Reading an Antibody Interface on a Phosphotriesterase, One Change at a Time

A helical arginine on the target is the most distinctive feature of this site: several heavy-chain loops converge on it, some with negative charge and some with flat aromatic rings. The target is a phosphotriesterase from Gammaproteobacteria, and the sequence shown may be one domain of it. The binder is an antibody Fv, a heavy-chain and a light-chain variable domain. Every structure and every effect on binding described here came from computation; none was measured in a laboratory.

Target sequence: MKIKKYNWKEKERTLLRCIKPGDIFFFENSPGEYYLGRIMAKSSLGHFAEIFANPVNNLDSIDIAAMQRVREPVILDSYSLFDRRAEGHWKIIASQEDYLTPVDEPVRFSYGAGPVRIKVDLLENEESITEEEAKSLPPYSPKGDFDVKEYLGIN

Starting binder, heavy-chain then light-chain: VH: QVQLVQSGSEVKKPGASVKVSCKASGYTFEDHYISWVRQAPGQGLEWMGWIDPFNGKTKYGNNLQGRVTVTTDTSTATAYMEVRSLTSDDTAVYYCARPASFELILSLAVWGQGTLVTVSS VL: DVVMTQSPLSLPVTLGQPASISCRSSQSRSPIKALRLLNWFQQRPGQSPRRLIYKAFLRASGVPDRFSGSGSGTTFTLKISRVEAEDVGIYYCMQDHDGRATFGQGTKVEIK

Here is the predicted structure of the unmutated complex.
Amino acid sequence: MKIKKYNWKEKERTLLRCIKPGDIFFFENSPGEYYLGRIMAKSSLGHFAEIFANPVNNLDSIDIAAMQRVREPVILDSYSLFDRRAEGHWKIIASQEDYLTPVDEPVRFSYGAGPVRIKVDLLENEESITEEEAKSLPPYSPKGDFDVKEYLGIN
Amino acid sequence: QVQLVQSGSEVKKPGASVKVSCKASGYTFEDHYISWVRQAPGQGLEWMGWIDPFNGKTKYGNNLQGRVTVTTDTSTATAYMEVRSLTSDDTAVYYCARPASFELILSLAVWGQGTLVTVSS
Amino acid sequence: DVVMTQSPLSLPVTLGQPASISCRSSQSRSPIKALRLLNWFQQRPGQSPRRLIYKAFLRASGVPDRFSGSGSGTTFTLKISRVEAEDVGIYYCMQDHDGRATFGQGTKVEIK
């Protein structure tokens, strides 16, 4: 795992257009308690991301190799989270240079109404599905700071 | 507070040009496209074109490409739209608008207040 | 050239009753791509347009849940479950075709 650290303490934010798969971010749940996450892919709603279970109290070293997800991946409202310095102090702090989006994982989201339902994968490929199939999928909807923390059960 | 604030109304004679400004605030200007949309009195919306402030790339509507120029000034976070060789058919309210994301560049989430341009002899 | 055709063009509605607006694209594209690029806008009298729906189904931030979108093939629908006085205005569908936008002609919603 090749980690490139950014000089994030000297920068207010990362350009949203430059957020990419393998970027590593943190957010603050409570003072001095940081959760790490990784950008998995772009989305038209923001970015697909995973958030790791092992909160840390300092950000000087980044070691995610043995960390597991708190829950299934989410879609971050990254345009509001990283640009506006929303609650939780979300910042991109590093990049895993050898990261590849895990396209073989069965991570899917759905949207639509009534009999017209669509599933979306990590590459934003879309496919028509039945209403029954859609019931078992999480909604294709971006999450802000509160919604992420509520989903993870850490608020 | 993401905002787009446009220049004031203008009255022009046929054959003149008009340049409307759109000042952006509350976000990083280079992160999002800017579209221009116009609306003639009592008529619907007509998309005129967009610009990517990051690299200056543009695209224009089919009927307007020869007379319309869109530009930006990133140092002032301002987009501009110019229509040359005005006719009375160009009388309209002109809007600038920004999408919510750079992936859905025409899903226009934030709109300016509009600029009335009146072309009369 | 793509044409977006709205129906009806004028829609008088009683307060508290539902309203439904139809939009059809002249371009035959993949059904999923057509839905992905379909937007609805509201323009209240004297105001700038406001985005209501994107990707045919998704409500924009701050849009009440009485607004919903649907579609199949080249036909798309905007519904207001219970019309309120503030819903008066003109509603436009719009579709992105290769980075170019085409609006429908608009549907004027008014309280009768």

Residues were numbered sequentially along each chain shown, not by an antibody numbering scheme. The arginine is Arg17 of the target. In the starting model, heavy-chain Asp52 formed a salt bridge with it, while heavy-chain Phe54 and Phe102 packed against it. Nearby, heavy-chain Asp31 formed a salt bridge with target Arg13, and heavy-chain Ser101 and Leu104 met target Ser44. The light-chain covered a different patch. Its Phe57 lay against target Tyr111, Gly112, Ala113 and Val116, and its Lys55 paired with target Glu126. Each mutant below was built on the current lead, meaning the best design so far, and compared with it.

1. The first mutant carried heavy-chain Leu104Tyr. Should this change be made, the models predicted, recognition of the target would deteriorate sharply, so the starting design remained the current lead. Residue 104 sits in CDR-H3, where the leucine packed on target Ser44. With tyrosine there, the model did not settle on a reliable placement, and no replacement contact could be read from it. One plausible reason is size: the bulkier aromatic side chain may not have suited a spot that had held leucine.

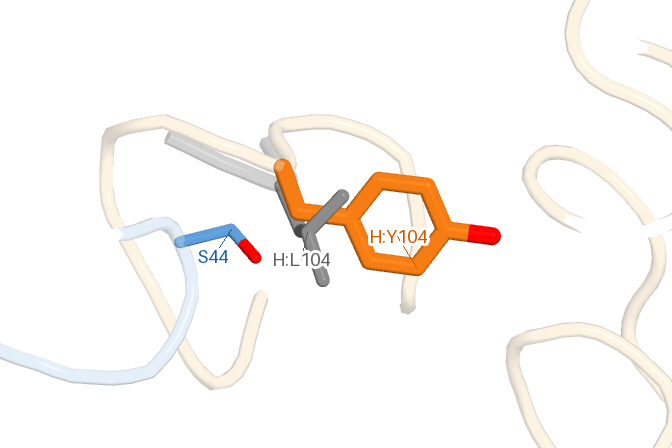
Heavy-chain Leu104Tyr near target Ser44, with the old side chain in gray, the new one in orange and the target residue in blue. These views use one predicted model apiece and draw its polar contacts as dashes; the description keeps to bonds found in a majority of the models.

2. The next mutant carried heavy-chain Asp52Ser. This change was predicted to leave the antibody a far weaker binder, and the current lead was kept. Residue 52 belongs to CDR-H2, and its aspartate had formed a salt bridge with target Arg17. Serine is small and polar but carries no charge, so it could not have kept that salt bridge. The loss of negative charge opposite an arginine probably contributed, although the mutant's own arrangement was too uncertain to show what took its place.

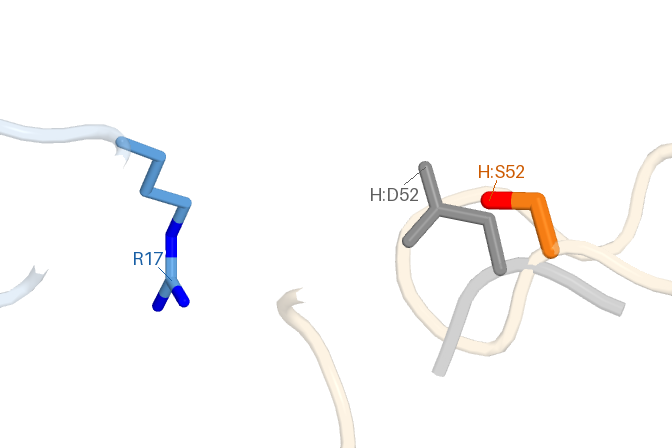
Heavy-chain Asp52Ser near target Arg17.

3. The same position was then changed to glycine, as heavy-chain Asp52Gly. As a variant of the current lead, this mutant was predicted to be a much weaker binder of the target, and it was not carried forward. Glycine has no side chain to offer target Arg17, so the salt bridge made by the aspartate had to go. The result matched that of serine, which suggests that the missing charge mattered in both. Again, the modelled position of the mutant could not be trusted in detail.

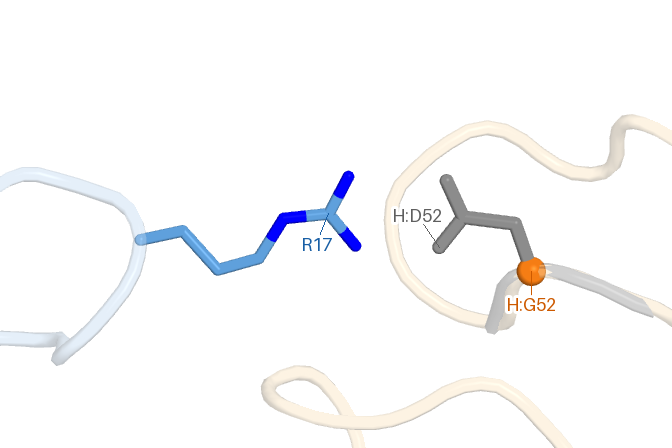
Heavy-chain Asp52Gly, laid onto the earlier design's pose, near target Arg17.

4. Attention now moves to the light-chain and the change Phe57Arg. Should it be made, recognition of the target was expected to deteriorate badly, and the current lead stood. Residue 57 lies in CDR-L2. Its phenylalanine had packed on target Tyr111, Gly112, Ala113 and Val116, a largely uncharged surface. Arginine exchanged an aromatic ring for a long, positively charged side chain, which was probably a poor match for that patch. No dependable binding arrangement emerged for the mutant, so its new surroundings remain unknown.

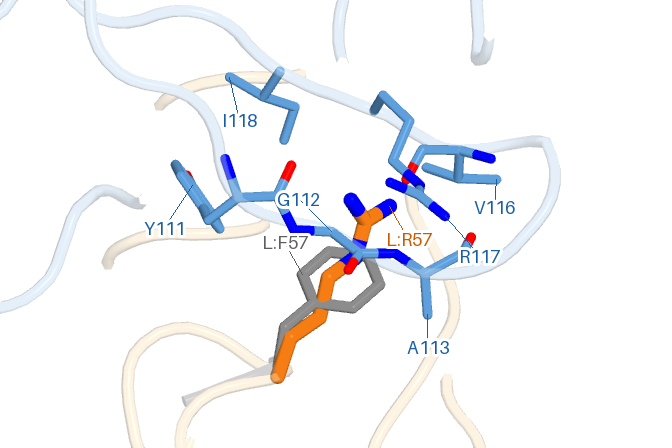
Light-chain Phe57Arg, laid onto the earlier design's pose, near target Tyr111, Gly112, Ala113, Val116, Arg117 and Ile118.

5. The next mutant carried heavy-chain Phe102Tyr, in CDR-H3. This change was predicted to leave the antibody an equally good binder, and the current lead was retained with its phenylalanine. That phenylalanine had packed on target Arg17, Lys42 and Tyr79. The tyrosine still packed on Arg17 and Tyr79 and added a hydrogen bond to Arg17, but its packing on Lys42 was gone. Since both side chains are aromatic, much of the contact could survive, and the gain and the loss may roughly have offset each other.

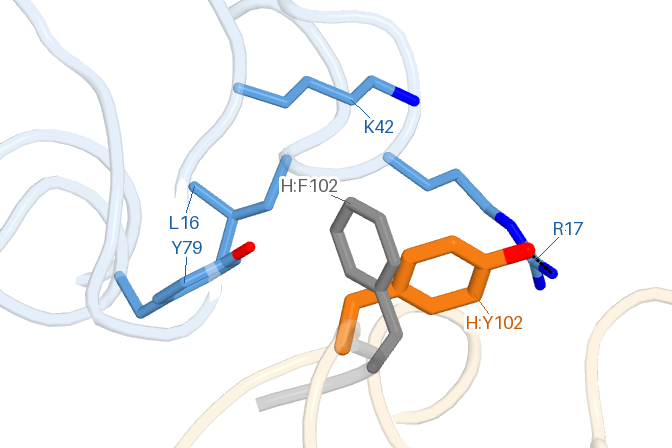
Heavy-chain Phe102Tyr near target Leu16, Arg17, Lys42 and Tyr79.

6. Then came heavy-chain Asp31Ile, in CDR-H1. As a variant of the current lead, it was predicted to be a much weaker binder of the target, and it was set aside. The aspartate had done several jobs: it formed a salt bridge with target Arg13, packed on target Leu15 and Leu16, and its side chain hydrogen-bonded to the backbone of Leu16. It also sat close to target Asp83, which has the same charge. Isoleucine is nonpolar and could supply neither the salt bridge nor the hydrogen bond, a likely cause of the decline. The mutant's contacts were not resolved with any confidence.

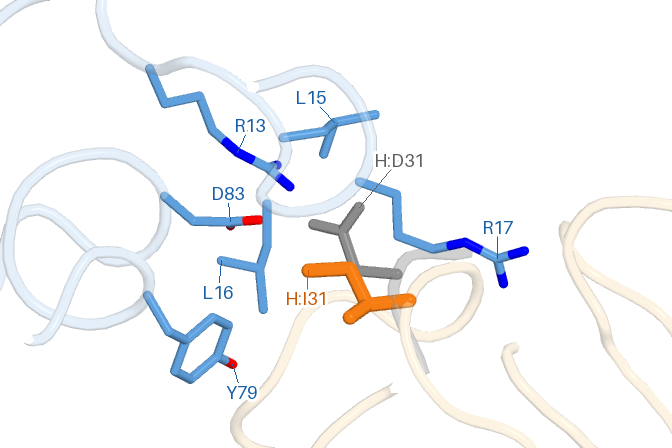
Heavy-chain Asp31Ile near target Arg13, Leu15, Leu16, Arg17, Tyr79 and Asp83.

7. The light-chain change Arg36Lys followed, in CDR-L1. Should it be made, recognition of the target was predicted to continue essentially unaltered, and the current lead kept its arginine. The arginine had only a marginal contact with target Glu126. The lysine was similarly peripheral, grazing Glu126 and target Ser44. Elsewhere, heavy-chain Phe102 lost its packing on target Tyr79, and light-chain Lys55 lost a hydrogen bond to target Tyr140. Because both side chains are positively charged and neither was firmly engaged, a near-neutral result is unsurprising.

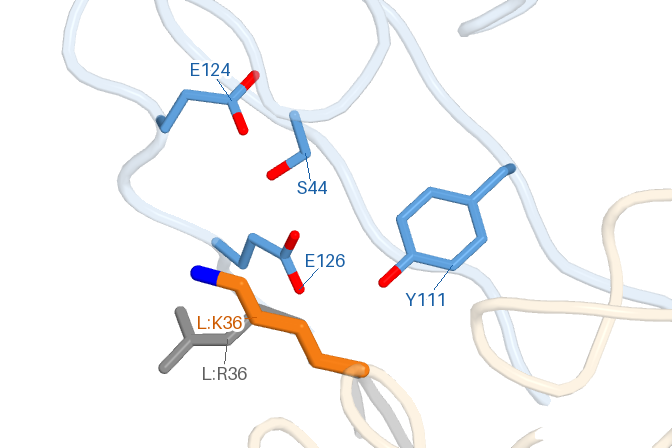
Light-chain Arg36Lys near target Ser44, Tyr111, Glu124 and Glu126.

8. Heavy-chain Tyr33Phe, another CDR-H1 change, came next. It was predicted to leave the antibody an equally good binder, so the current lead was unchanged. The tyrosine had made only a fleeting contact with target Arg17, and the phenylalanine made no lasting contact with the target. The two differ by a single hydroxyl group, and that group appears to have contributed little here.

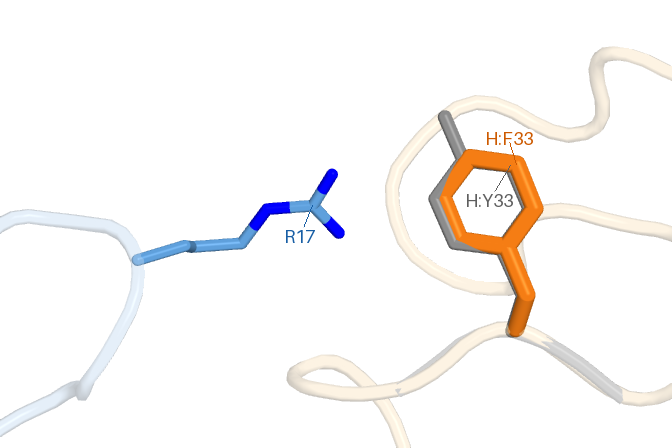
Heavy-chain Tyr33Phe near target Arg17.

9. Position 31 was then revisited with heavy-chain Asp31Glu. As a variant of the current lead, this mutant was predicted to be a stronger binder of the target, and it became the new current lead. The aspartate's salt bridge with target Arg13 was replaced by one from glutamate to target Arg17. Packing on target Leu15 and Leu16 remained, and residue 31 now hydrogen-bonded to the backbone of Leu16 and Arg17, with its own backbone also bonding to Arg17. Heavy-chain Thr28 exchanged a hydrogen bond to Arg13 for a backbone one to target Asp83, and heavy-chain Glu103 gained packing on target Lys42. Glutamate keeps the negative charge on a longer side chain, which may have helped it to engage Arg17.

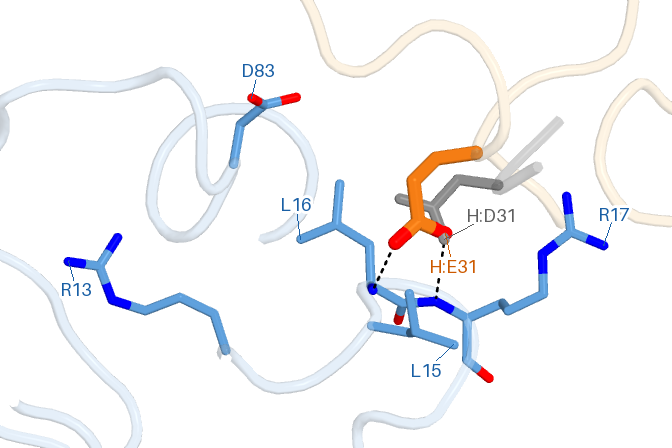
Heavy-chain Asp31Glu near target Arg13, Leu15, Leu16, Arg17 and Asp83.

10. On this new lead, the next mutant carried heavy-chain Ser101Gly, in CDR-H3. Should this change be made, recognition of the target was predicted to deteriorate greatly, and the lead with Glu31 was kept. The serine's side chain had hydrogen-bonded to the backbone of target Ser44 and packed on target Tyr79. Glycine held no steady contact with the target. Heavy-chain Tyr27 gained packing on Tyr79, but heavy-chain Phe102 and Glu103 lost contacts with that same residue, and light-chain Leu58 lost packing on target Leu45. The absence of the serine's polar side chain probably accounted for part of the drop.

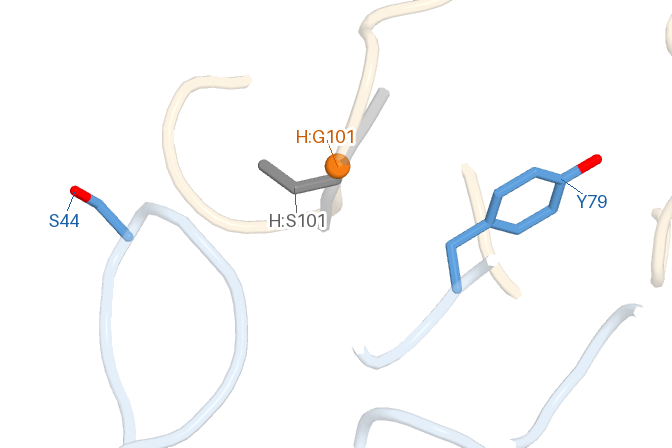
Heavy-chain Ser101Gly near target Ser44 and Tyr79.

11. The neighboring residue was changed next, as heavy-chain Phe102Pro. This was predicted to leave the antibody a stronger binder, and the mutant became the current lead, carrying both Glu31 and Pro102. In the previous lead the phenylalanine had packed on target Arg17 and Tyr79, and the smaller proline packed on the same two residues. In the light-chain, Arg36 and Phe57 gained packing on target Ile118, while Ile32 lost contact with target Glu126 and Glu127. Heavy-chain Glu30 also lost a backbone hydrogen bond to Arg17. With gains and losses so mixed, the contacts do not explain the improvement.

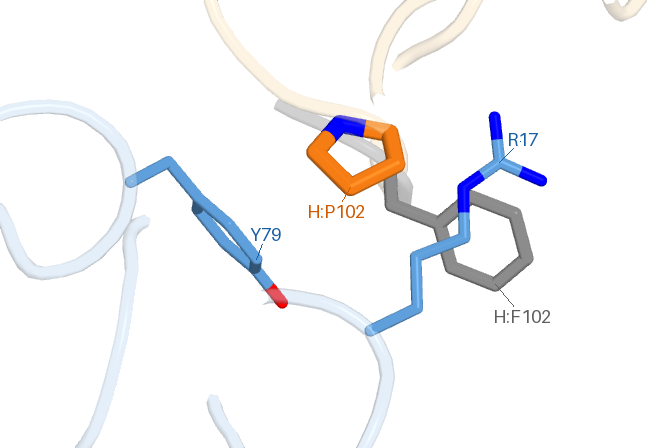
Heavy-chain Phe102Pro near target Arg17 and Tyr79.

12. Heavy-chain Ser101Thr was then tried on the updated lead. As a variant of it, this mutant was predicted to be an equally effective binder of the target, and the lead kept its serine. Threonine preserved both the side-chain hydrogen bond to the backbone of target Ser44 and the packing on target Tyr79, and added packing on target Leu45. Around it, heavy-chain Glu30 gained a salt bridge with target Arg13, whereas light-chain Arg36 and Phe57 lost their packing on target Ile118. Serine and threonine share a hydroxyl group, which glycine lacks, and this may be why threonine was tolerated.

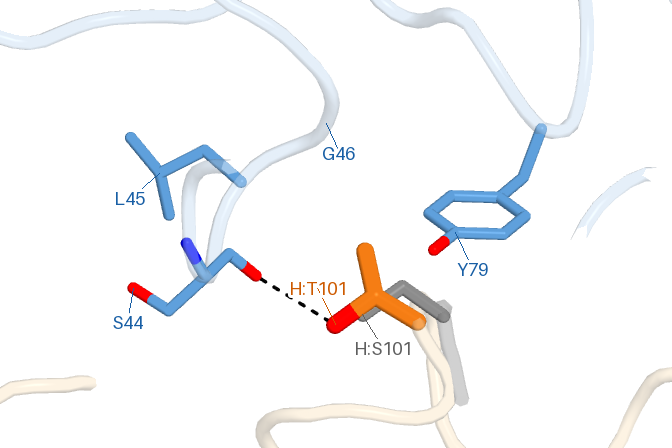
Heavy-chain Ser101Thr near target Ser44, Leu45, Gly46 and Tyr79.

13. Heavy-chain Asp52Gly returned, now tested on the lead with Glu31 and Pro102. Should it be made, recognition of the target was again predicted to deteriorate severely, and the lead was untouched. The aspartate's salt bridge with target Arg17 was lost once more, and no trustworthy arrangement replaced it. Glu31 also paired with Arg17 in this lead, yet it evidently did not compensate in the prediction, perhaps because a single acid could not balance the arginine as well as two.

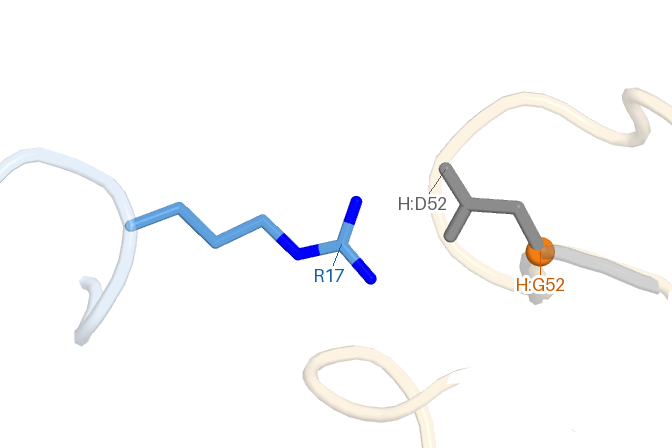
Heavy-chain Asp52Gly, laid onto the earlier design's pose, near target Arg17.

14. The following mutant carried heavy-chain Glu103Asn, in CDR-H3. It was predicted to leave the antibody a far weaker binder, and the change was not adopted. The glutamate had formed a salt bridge with target Lys42 while packing on Lys42, Ser44 and Tyr79. The asparagine kept all of that packing and added side-chain hydrogen bonds to the backbone of target Ser43 and Ser44, but it lost the salt bridge. Farther away, heavy-chain Glu31 lost its salt bridge with Arg17, and Thr28 lost its hydrogen bonds to target Asp83. Asparagine is uncharged, so the missing attraction to Lys42 was a likely contributor.

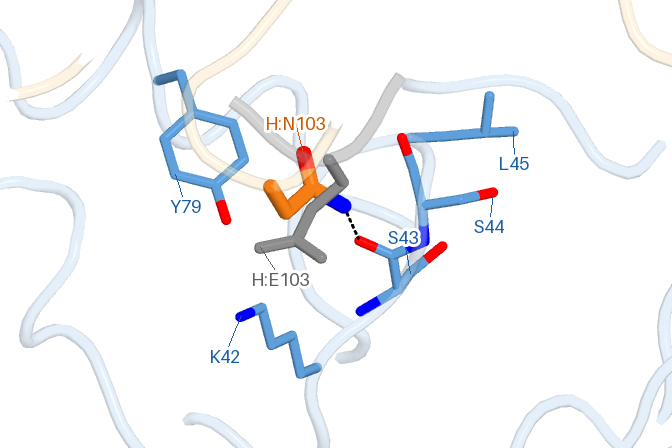
Heavy-chain Glu103Asn near target Lys42, Ser43, Ser44, Leu45 and Tyr79.

The best design overall was therefore the starting antibody with two heavy-chain changes, Asp31Glu and Phe102Pro. It was predicted to bind better than the starting design.

Final binder, heavy-chain then light-chain: VH: QVQLVQSGSEVKKPGASVKVSCKASGYTFEEHYISWVRQAPGQGLEWMGWIDPFNGKTKYGNNLQGRVTVTTDTSTATAYMEVRSLTSDDTAVYYCARPASPELILSLAVWGQGTLVTVSS VL: DVVMTQSPLSLPVTLGQPASISCRSSQSRSPIKALRLLNWFQQRPGQSPRRLIYKAFLRASGVPDRFSGSGSGTTFTLKISRVEAEDVGIYYCMQDHDGRATFGQGTKVEIK

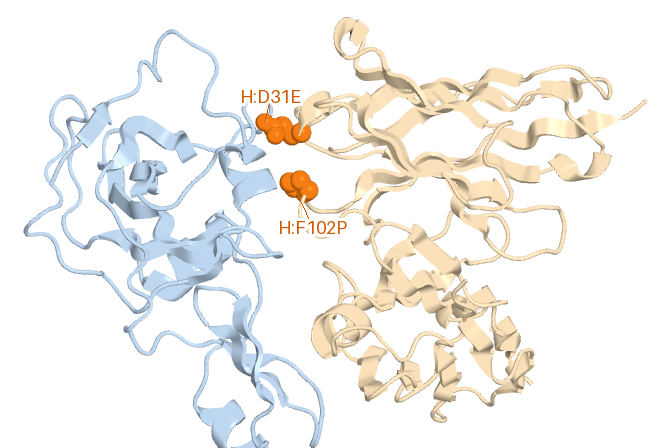
The whole final complex, with the target in pale blue, the binder in pale orange and the side chains that differ from the start shown as orange spheres.

What this target wanted from a binder, according to these predictions, was above all negative charge facing its basic residues. They favored aspartate at heavy-chain 52, opposite Arg17, where serine and glycine both failed. They favored an acid at heavy-chain 31, with glutamate ahead of aspartate and isoleucine far behind, and glutamate rather than asparagine at heavy-chain 103, opposite Lys42. At heavy-chain 101 they favored a small side chain with a hydroxyl group: serine and threonine performed alike, and glycine did not. Leucine was preferred to tyrosine at heavy-chain 104, and an aromatic phenylalanine to a charged arginine at light-chain 57. Heavy-chain 102 accepted phenylalanine or tyrosine about equally and did better with proline, for reasons the contacts leave open. Tyrosine or phenylalanine at heavy-chain 33, and arginine or lysine at light-chain 36, made little difference in the lead where they were compared. Light-chain Lys55, which paired with target Glu126, was never varied, so its importance remains untested. The predictions therefore advise against removing the acids that face Arg17 and Lys42, stripping the side chain from position 101, or placing a positive charge on the light-chain's largely uncharged patch.